Side-chain changes in a minibinder against a methyltransferase-like protein

The starting design was a helical minibinder of 77 residues, modelled against the methylated-DNA-protein-cysteine methyltransferase-like protein. Its second helix lay across a surface of target helices and loops, with the fourth helix and the C-terminal tail alongside.

Target sequence: MSESSAPDPRRQALFQALAAIPPGRVVSYGQLAELAGLGRGARWAGWMLGRLPKGSTLPWHRVIAADGRPSLTRDSPSGREQRERLRAEGVMLHEDRVDMRRYRWNPAEGVE

Starting design: SEEQRELMQVLRKMLRDLKTDPDPDAAKNIIIFALGKLRNAGVDKSDIIDAIRIYKAKDAKNASKYQEMIDALKEHN

Folding the sequences together gives this model.
Amino acid sequence: MSESSAPDPRRQALFQALAAIPPGRVVSYGQLAELAGLGRGARWAGWMLGRLPKGSTLPWHRVIAADGRPSLTRDSPSGREQRERLRAEGVMLHEDRVDMRRYRWNPAEGVE
Amino acid sequence: SEEQRELMQVLRKMLRDLKTDPDPDAAKNIIIFALGKLRNAGVDKSDIIDAIRIYKAKDAKNASKYQEMIDALKEHN
């Protein structure tokens, strides 16, 4: 069995952390990087999420800016999709922001 | 392509708005996500860097944030 089919272990760790975010919860870009065990900040996480191929089933819509702002403007197709998917999962937006105190996922605090 | 032009328009608007953004670090991370989408859509890296440089020249306050965007493009394909 070949374990070498994954070309970049950092990329795999990021995608595993991304896949673990439960529906109805969000994380920031910096939190995603931290959950993946990477020393890189939000920049690399943001870049890698933007590079996801079309048709990816990974829940990129659950990753937003730390101030609660969705990833793209509501004037763009991807920004509209993200907002629609978040609302479908029960994540409410107020003045185009997510209340991070309410919806941020905190797996490390014993809330699983 | 039309997708490329739409994404570039979105990028230019986000770059323009960064100067007055009350949380420019959050905006920067959103922009870097958009840079990844632009590269996936096939927008030439040099065209994206040129656009960022225009706004960097106008907004010294956020110079390091624009440089992070350029660095992300240079660090990756």

All structures and binding effects here were computed rather than measured, and may be mistaken.

At the centre, binder Phe33 sat among the target's Tyr29, Leu49, Gly50, Trp60, Ser71 and Leu72. Side chains from both binder helices gathered around target Trp47, while acidic binder residues paired with target Arg43, Lys54 and Arg69. Each step changed the best design so far, called the reference, and was compared with it.

The first step, H76W, replaced a tail histidine that rested against target Trp47. Following this change, the complex was predicted to be about as stable as before, and the reference was retained. The tryptophan also lay against target Trp47. Binder Glu75 gained a salt bridge to target Arg10 and a backbone hydrogen bond to target Trp47, while binder Lys37 and Asn40 lost hydrogen bonds, so gains and losses may have cancelled.

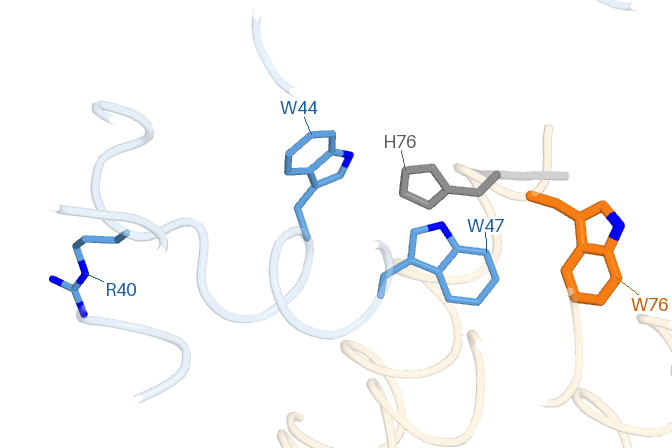
H76W, with the old side chain in gray, the new one in orange, and target Arg40, Trp44 and Trp47 in blue. In every panel, a dashed line is a polar contact in that particular model; a bond that most other predictions lack is treated as absent in the text.

I32V and G36S were made together in the second helix, where Ile32 touched target Arg43 and Trp47, and Gly36 grazed target Trp47, Gly50 and Arg51. Once both were made, the predicted interaction was severely undermined, and the pair was dropped. No reliable bound arrangement emerged. Valine may have reached too little of the target, or serine may have crowded it; the effects were not separated.

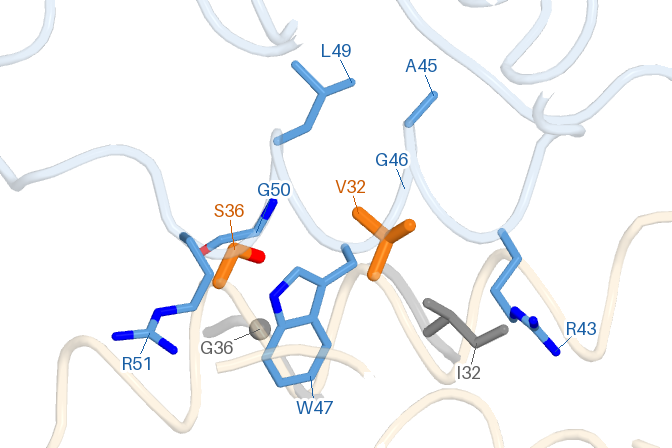
I32V and G36S overlaid on the reference pose, near target Arg43, Trp47, Gly50 and Arg51.

The next step combined K37Y and N77Y. Binder Lys37 lay against target Gly50 and Leu72, shared a backbone hydrogen bond with that glycine and hydrogen-bonded to target Ser78. The backbone of binder Asn77 bonded to target Arg51. Under these changes, computed affinity fell steeply, and neither was kept. The binder could not be placed with confidence. A rigid ring may fit poorly where the flexible lysine lay, although the tail change could also have contributed.

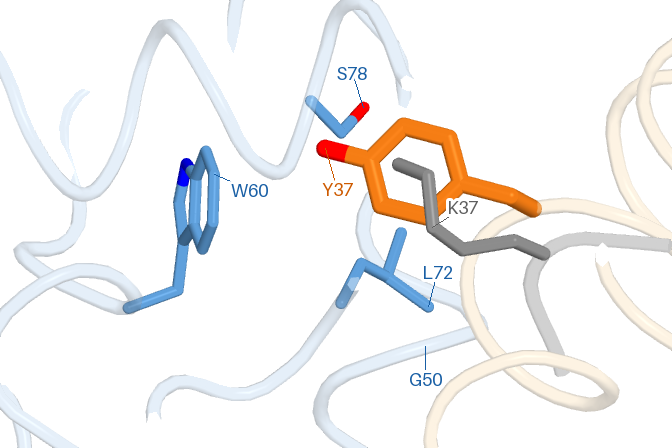
K37Y overlaid on the reference pose, with target Gly50, Trp60, Leu72 and Ser78.

D21Y replaced a loop aspartate that formed a salt bridge with target Arg69. The prediction was that, should this change be made, recognition of the target would deteriorate greatly, so the reference stood. The tyrosine's contacts remained uncertain. A neutral ring cannot supply the aspartate's charge, which suggests that the ion pair mattered, though added bulk may also have hurt.

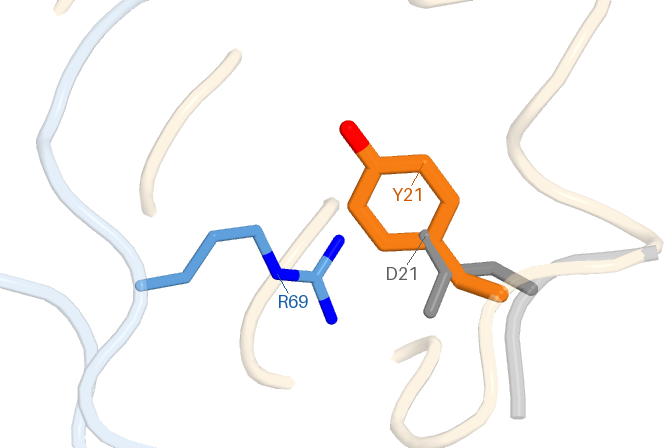
D21Y overlaid on the reference pose beside target Arg69.

K37S was then considered alone, at the lysine that met target Gly50, Leu72 and Ser78. Relative to the reference, predicted affinity was sharply lowered, and the change was discarded. No dependable complex was obtained. Serine retains the backbone needed to bond with target Gly50, so the loss probably lay in the lysine's reach or charge.

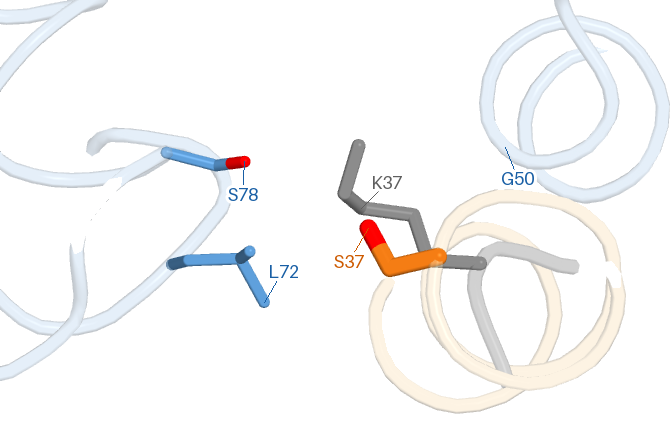
K37S overlaid on the reference pose, with target Gly50, Leu72 and Ser78.

N40S was paired with L73F. Binder Asn40, in the second helix, hydrogen-bonded to the target backbone at Gly50, Arg51 and Leu52 and also engaged that arginine's side chain. Binder Leu73, in the fourth helix, leaned on target Trp47. Following these changes, the modelled complex was far less stable, and both were set aside. Its geometry was unresolved. Serine may have been too short for the amide's hydrogen bonds, or phenylalanine too large beside the tryptophan.

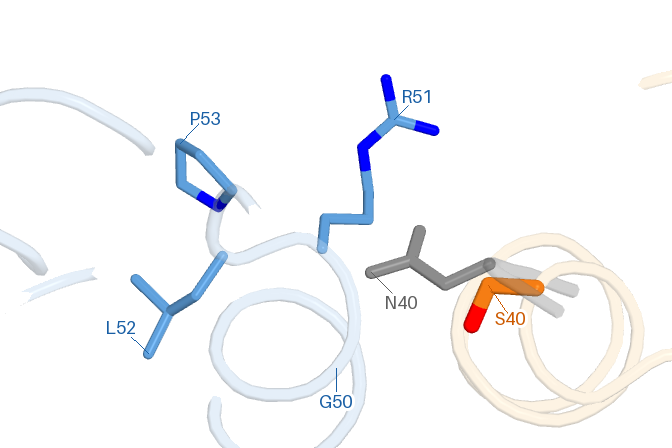
N40S with target Gly50, Arg51, Leu52 and Pro53.

E68I altered a fourth-helix glutamate that formed a salt bridge with target Arg43. Once it was made, the computed interaction was greatly weakened, and the glutamate stayed. No trustworthy pose was found, but a plausible cost was replacing the arginine's charged partner with a hydrocarbon side chain.

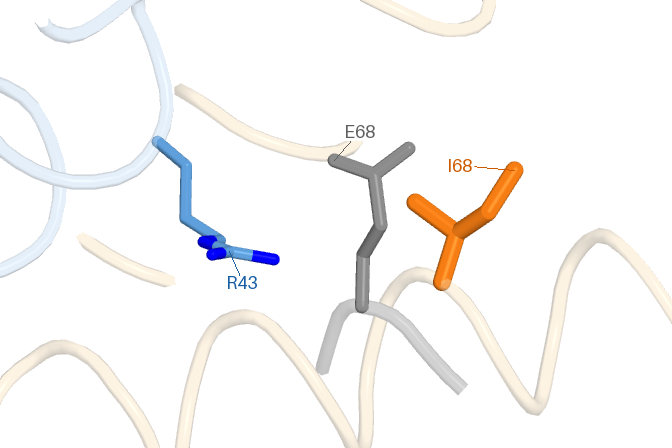
E68I overlaid on the reference pose beside target Arg43.

I32F returned to the isoleucine that touched target Arg43 and Trp47. Under this change, predicted affinity rose greatly, and the variant became the reference. Binder Phe32 lay against target Arg43 but no longer against Trp47, and binder Asn40 lost its hydrogen bond to the backbone of target Gly50. These contacts alone did not explain the gain. An aromatic face can interact favorably with arginine's flat, charged end, so the quality of that contact may have improved.

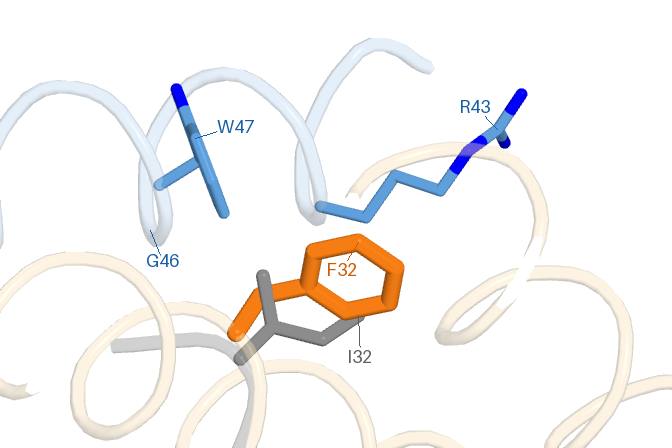
I32F with target Arg43, Gly46 and Trp47.

With binder Phe32 carried forward, L73Y replaced the leucine resting on target Trp47. Should this change be made, recognition was expected to deteriorate, and it was not adopted. The tyrosine still touched the tryptophan, and binder Asn40 gained a hydrogen bond to the backbone of target Arg51, so the contacts gave no evident cause. A larger, more polar ring may have fitted less comfortably than leucine.

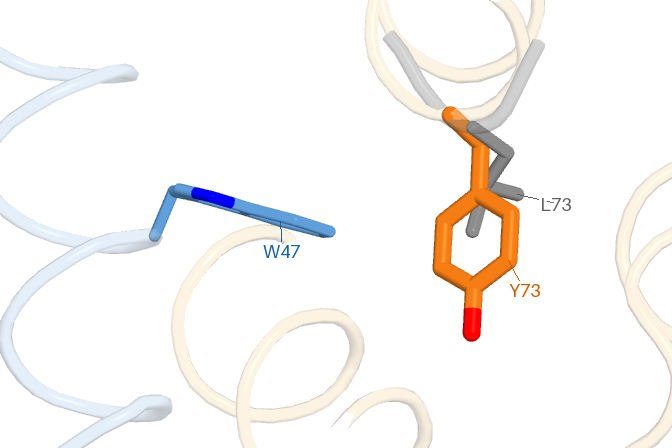
L73Y beside target Trp47.

V10H and G36V were considered together. Val10, in the binder's first helix, brushed target Leu72, Thr73 and Ser76, while binder Gly36 lay just within reach of target Trp47, Gly50 and Arg51. Relative to the reference, computed affinity was much lower, and the pair was rejected. No convincing pose resulted. Crowding at position 36 was a possible cause, but this step could not distinguish it from an effect of the histidine.

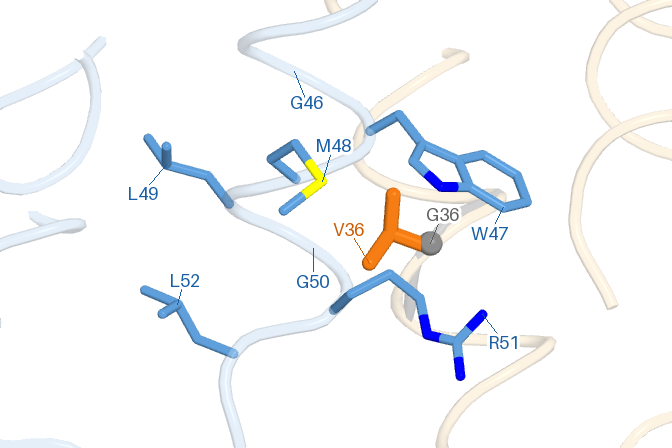
G36V overlaid on the reference pose, along the target stretch from Gly46 to Leu52.

L35F changed a second-helix leucine that also leaned on target Trp47. Following the change, the complex was predicted to be far less stable, and leucine was retained. Phenylalanine touched the same tryptophan, leaving the size of the loss unexplained. As at binder position 73, a flat ring may have matched the available space less well than a branched aliphatic chain.

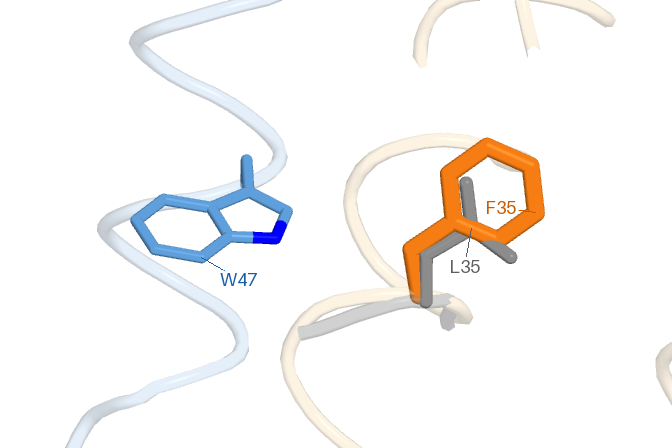
L35F beside target Trp47.

G36V was next made alone, at the glycine facing target Trp47, Gly50 and Arg51. Once it was made, the modelled interaction was badly undermined, and the reference remained. The binder again had no reliable placement, so valine was sufficient for a large loss without V10H. The helices probably approach too closely here to admit a side chain, a reading also consistent with the earlier variant containing G36S.

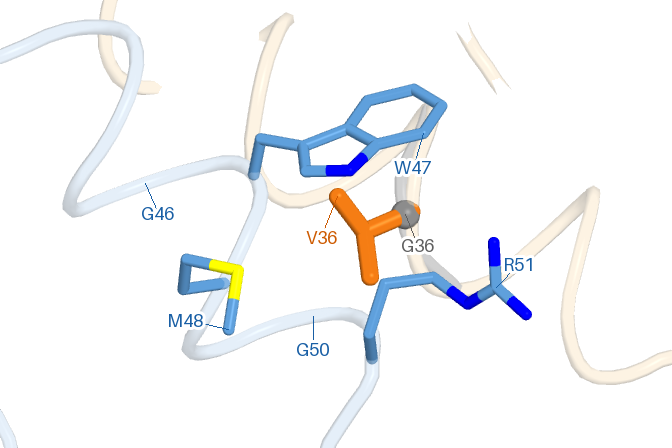
G36V overlaid on the reference pose, with target Gly46, Trp47, Met48, Gly50 and Arg51.

E6Y and K13N both fell in the binder's first helix, where Glu6 only skimmed target Pro77 and Lys13 had no persistent target contact. Under these changes, predicted affinity dropped sharply, and neither was carried forward. The bound arrangement was uncertain, and such sparse original contacts offered no explanation. An effect on the binder's own helix was possible, since asparagine favors helices less than lysine does.

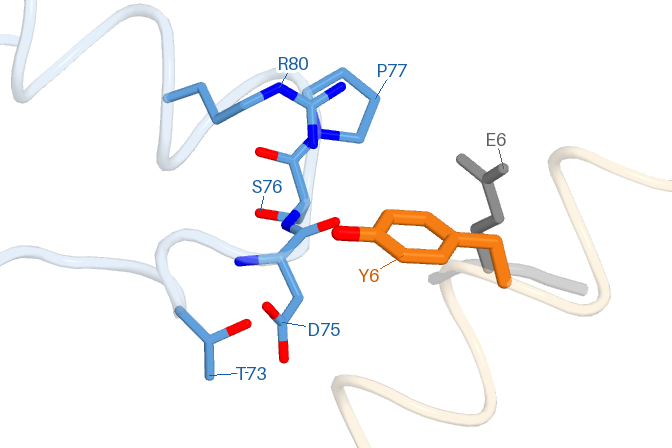
E6Y overlaid on the reference pose, near target Thr73, Asp75, Ser76, Pro77 and Arg80.

K13T was combined with K37N. Binder Lys13 had no regular partner on the target, whereas binder Lys37 lay against target Gly50 and hydrogen-bonded to its backbone and to target Ser78. Were both changes made, recognition was predicted to deteriorate severely, so the lysines stayed. New contacts could not be assigned. Every variant lacking Lys37 had fared very poorly, making its loss the likelier cause, although position 13 could not be excluded.

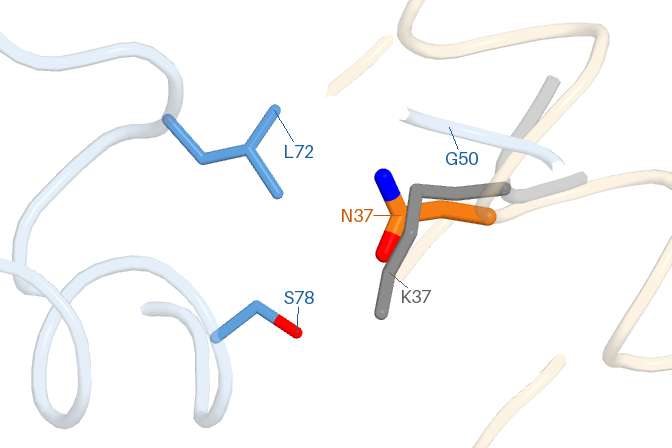
K37N overlaid on the reference pose, with target Gly50, Leu72 and Ser78.

K28V and I30N were considered in the binder's second helix. Lys28 sat near the like charge of target Arg43, and Ile30 rested on target Ala65, Arg69 and Ser71. Relative to the reference, predicted affinity was raised, and this variant took its place. Binder Val28 lay against target Arg43, while binder Asn30 touched target Ser71 and hydrogen-bonded to target Tyr29 and the backbone of target Pro70. Target Arg43 also gained a salt bridge and a backbone hydrogen bond from binder Asp25, and a hydrogen bond with binder Asn29. Relief of charge repulsion and a better polar match at position 30 may each have helped, but neither change was tested alone.

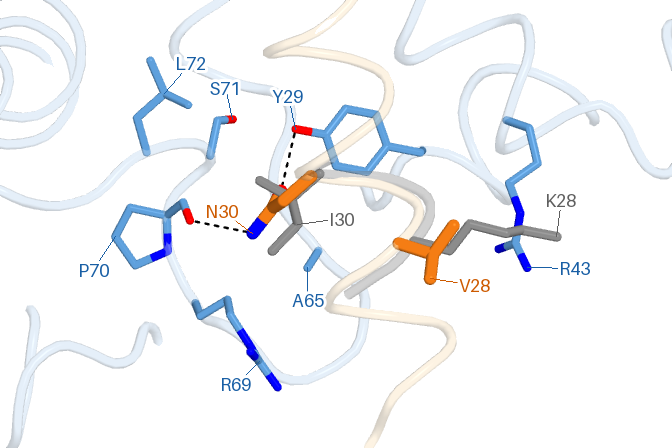
K28V and I30N with target Tyr29, Arg43, Ala65, Arg69, Pro70 and Ser71.

On this background, A27L replaced a second-helix alanine in marginal contact with target Arg69. Following the change, the computed complex was about equally stable, and the reference was kept. Leucine likewise only grazed the arginine, and binder Lys37 lost its contact with target Leu72. The extra bulk apparently found little to engage.

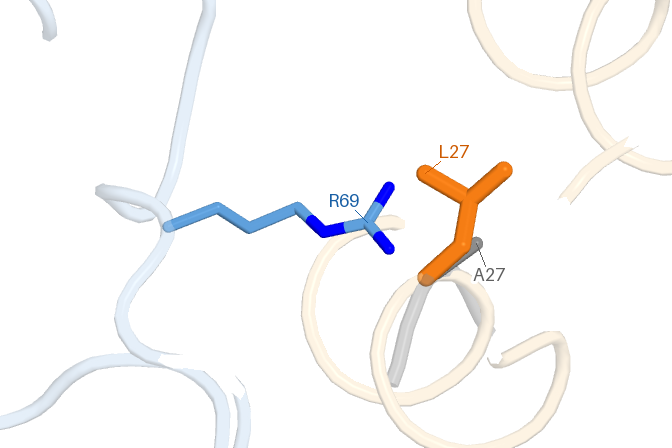
A27L beside target Arg69.

A27V changed the same alanine at the fringe of target Arg69. Once it was made, the predicted interaction remained much as in the reference, which again stood. Valine scarcely reached the arginine. Binder Asn40 gained a hydrogen bond to the backbone of target Arg51, while binder Asp25 lost its backbone bond to target Arg43, and binder Ala26 and Asn29 lost contact with target Asp67 and Ala42, respectively. Position 27 seemed to tolerate larger aliphatic residues without benefiting from them.

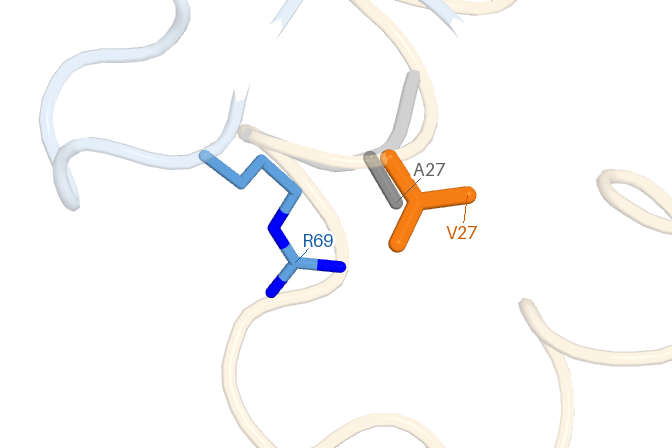
A27V beside target Arg69.

The best design overall carried K28V, I30N and I32F. It was predicted to bind far better than the start, with a confidently modelled interface.

Final design: SEEQRELMQVLRKMLRDLKTDPDPDAAVNNIFFALGKLRNAGVDKSDIIDAIRIYKAKDAKNASKYQEMIDALKEHN

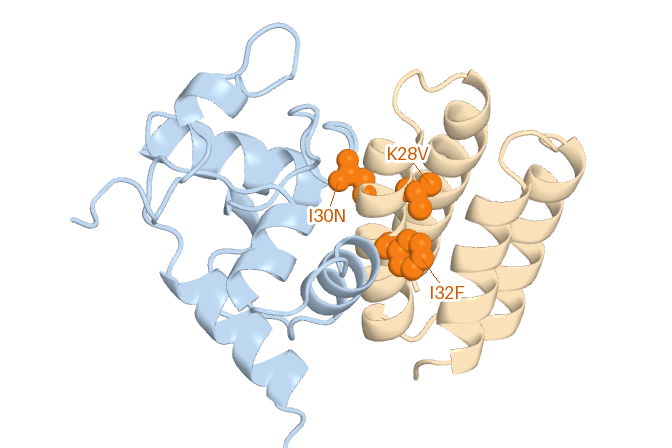
The final complex, with the target in pale blue, the binder in pale orange, and the side chains changed by K28V, I30N and I32F as orange spheres.

The predictions favored a closely seated second helix, with an aromatic ring at binder position 32, glycine at 36 and the long, charged lysine at 37. Binder Phe33 and Asn40 also carried the modelled interface, although the former was never varied and the latter never alone. Around target Arg43, the preferred binder offered Phe32 and the acidic Glu68, and did better still with valine replacing lysine at 28 together with a hydrogen-bonding asparagine at 30. Target Arg69 was best served by keeping binder Asp21, and target Trp47 by leucines at binder positions 35 and 73. Larger residues at 27 and 76 brought no predicted benefit. The changes to avoid, on these predictions, were removing the acids at 21 or 68, replacing Lys37, adding bulk at 36, and exchanging the leucines beside the target's tryptophan for aromatic rings.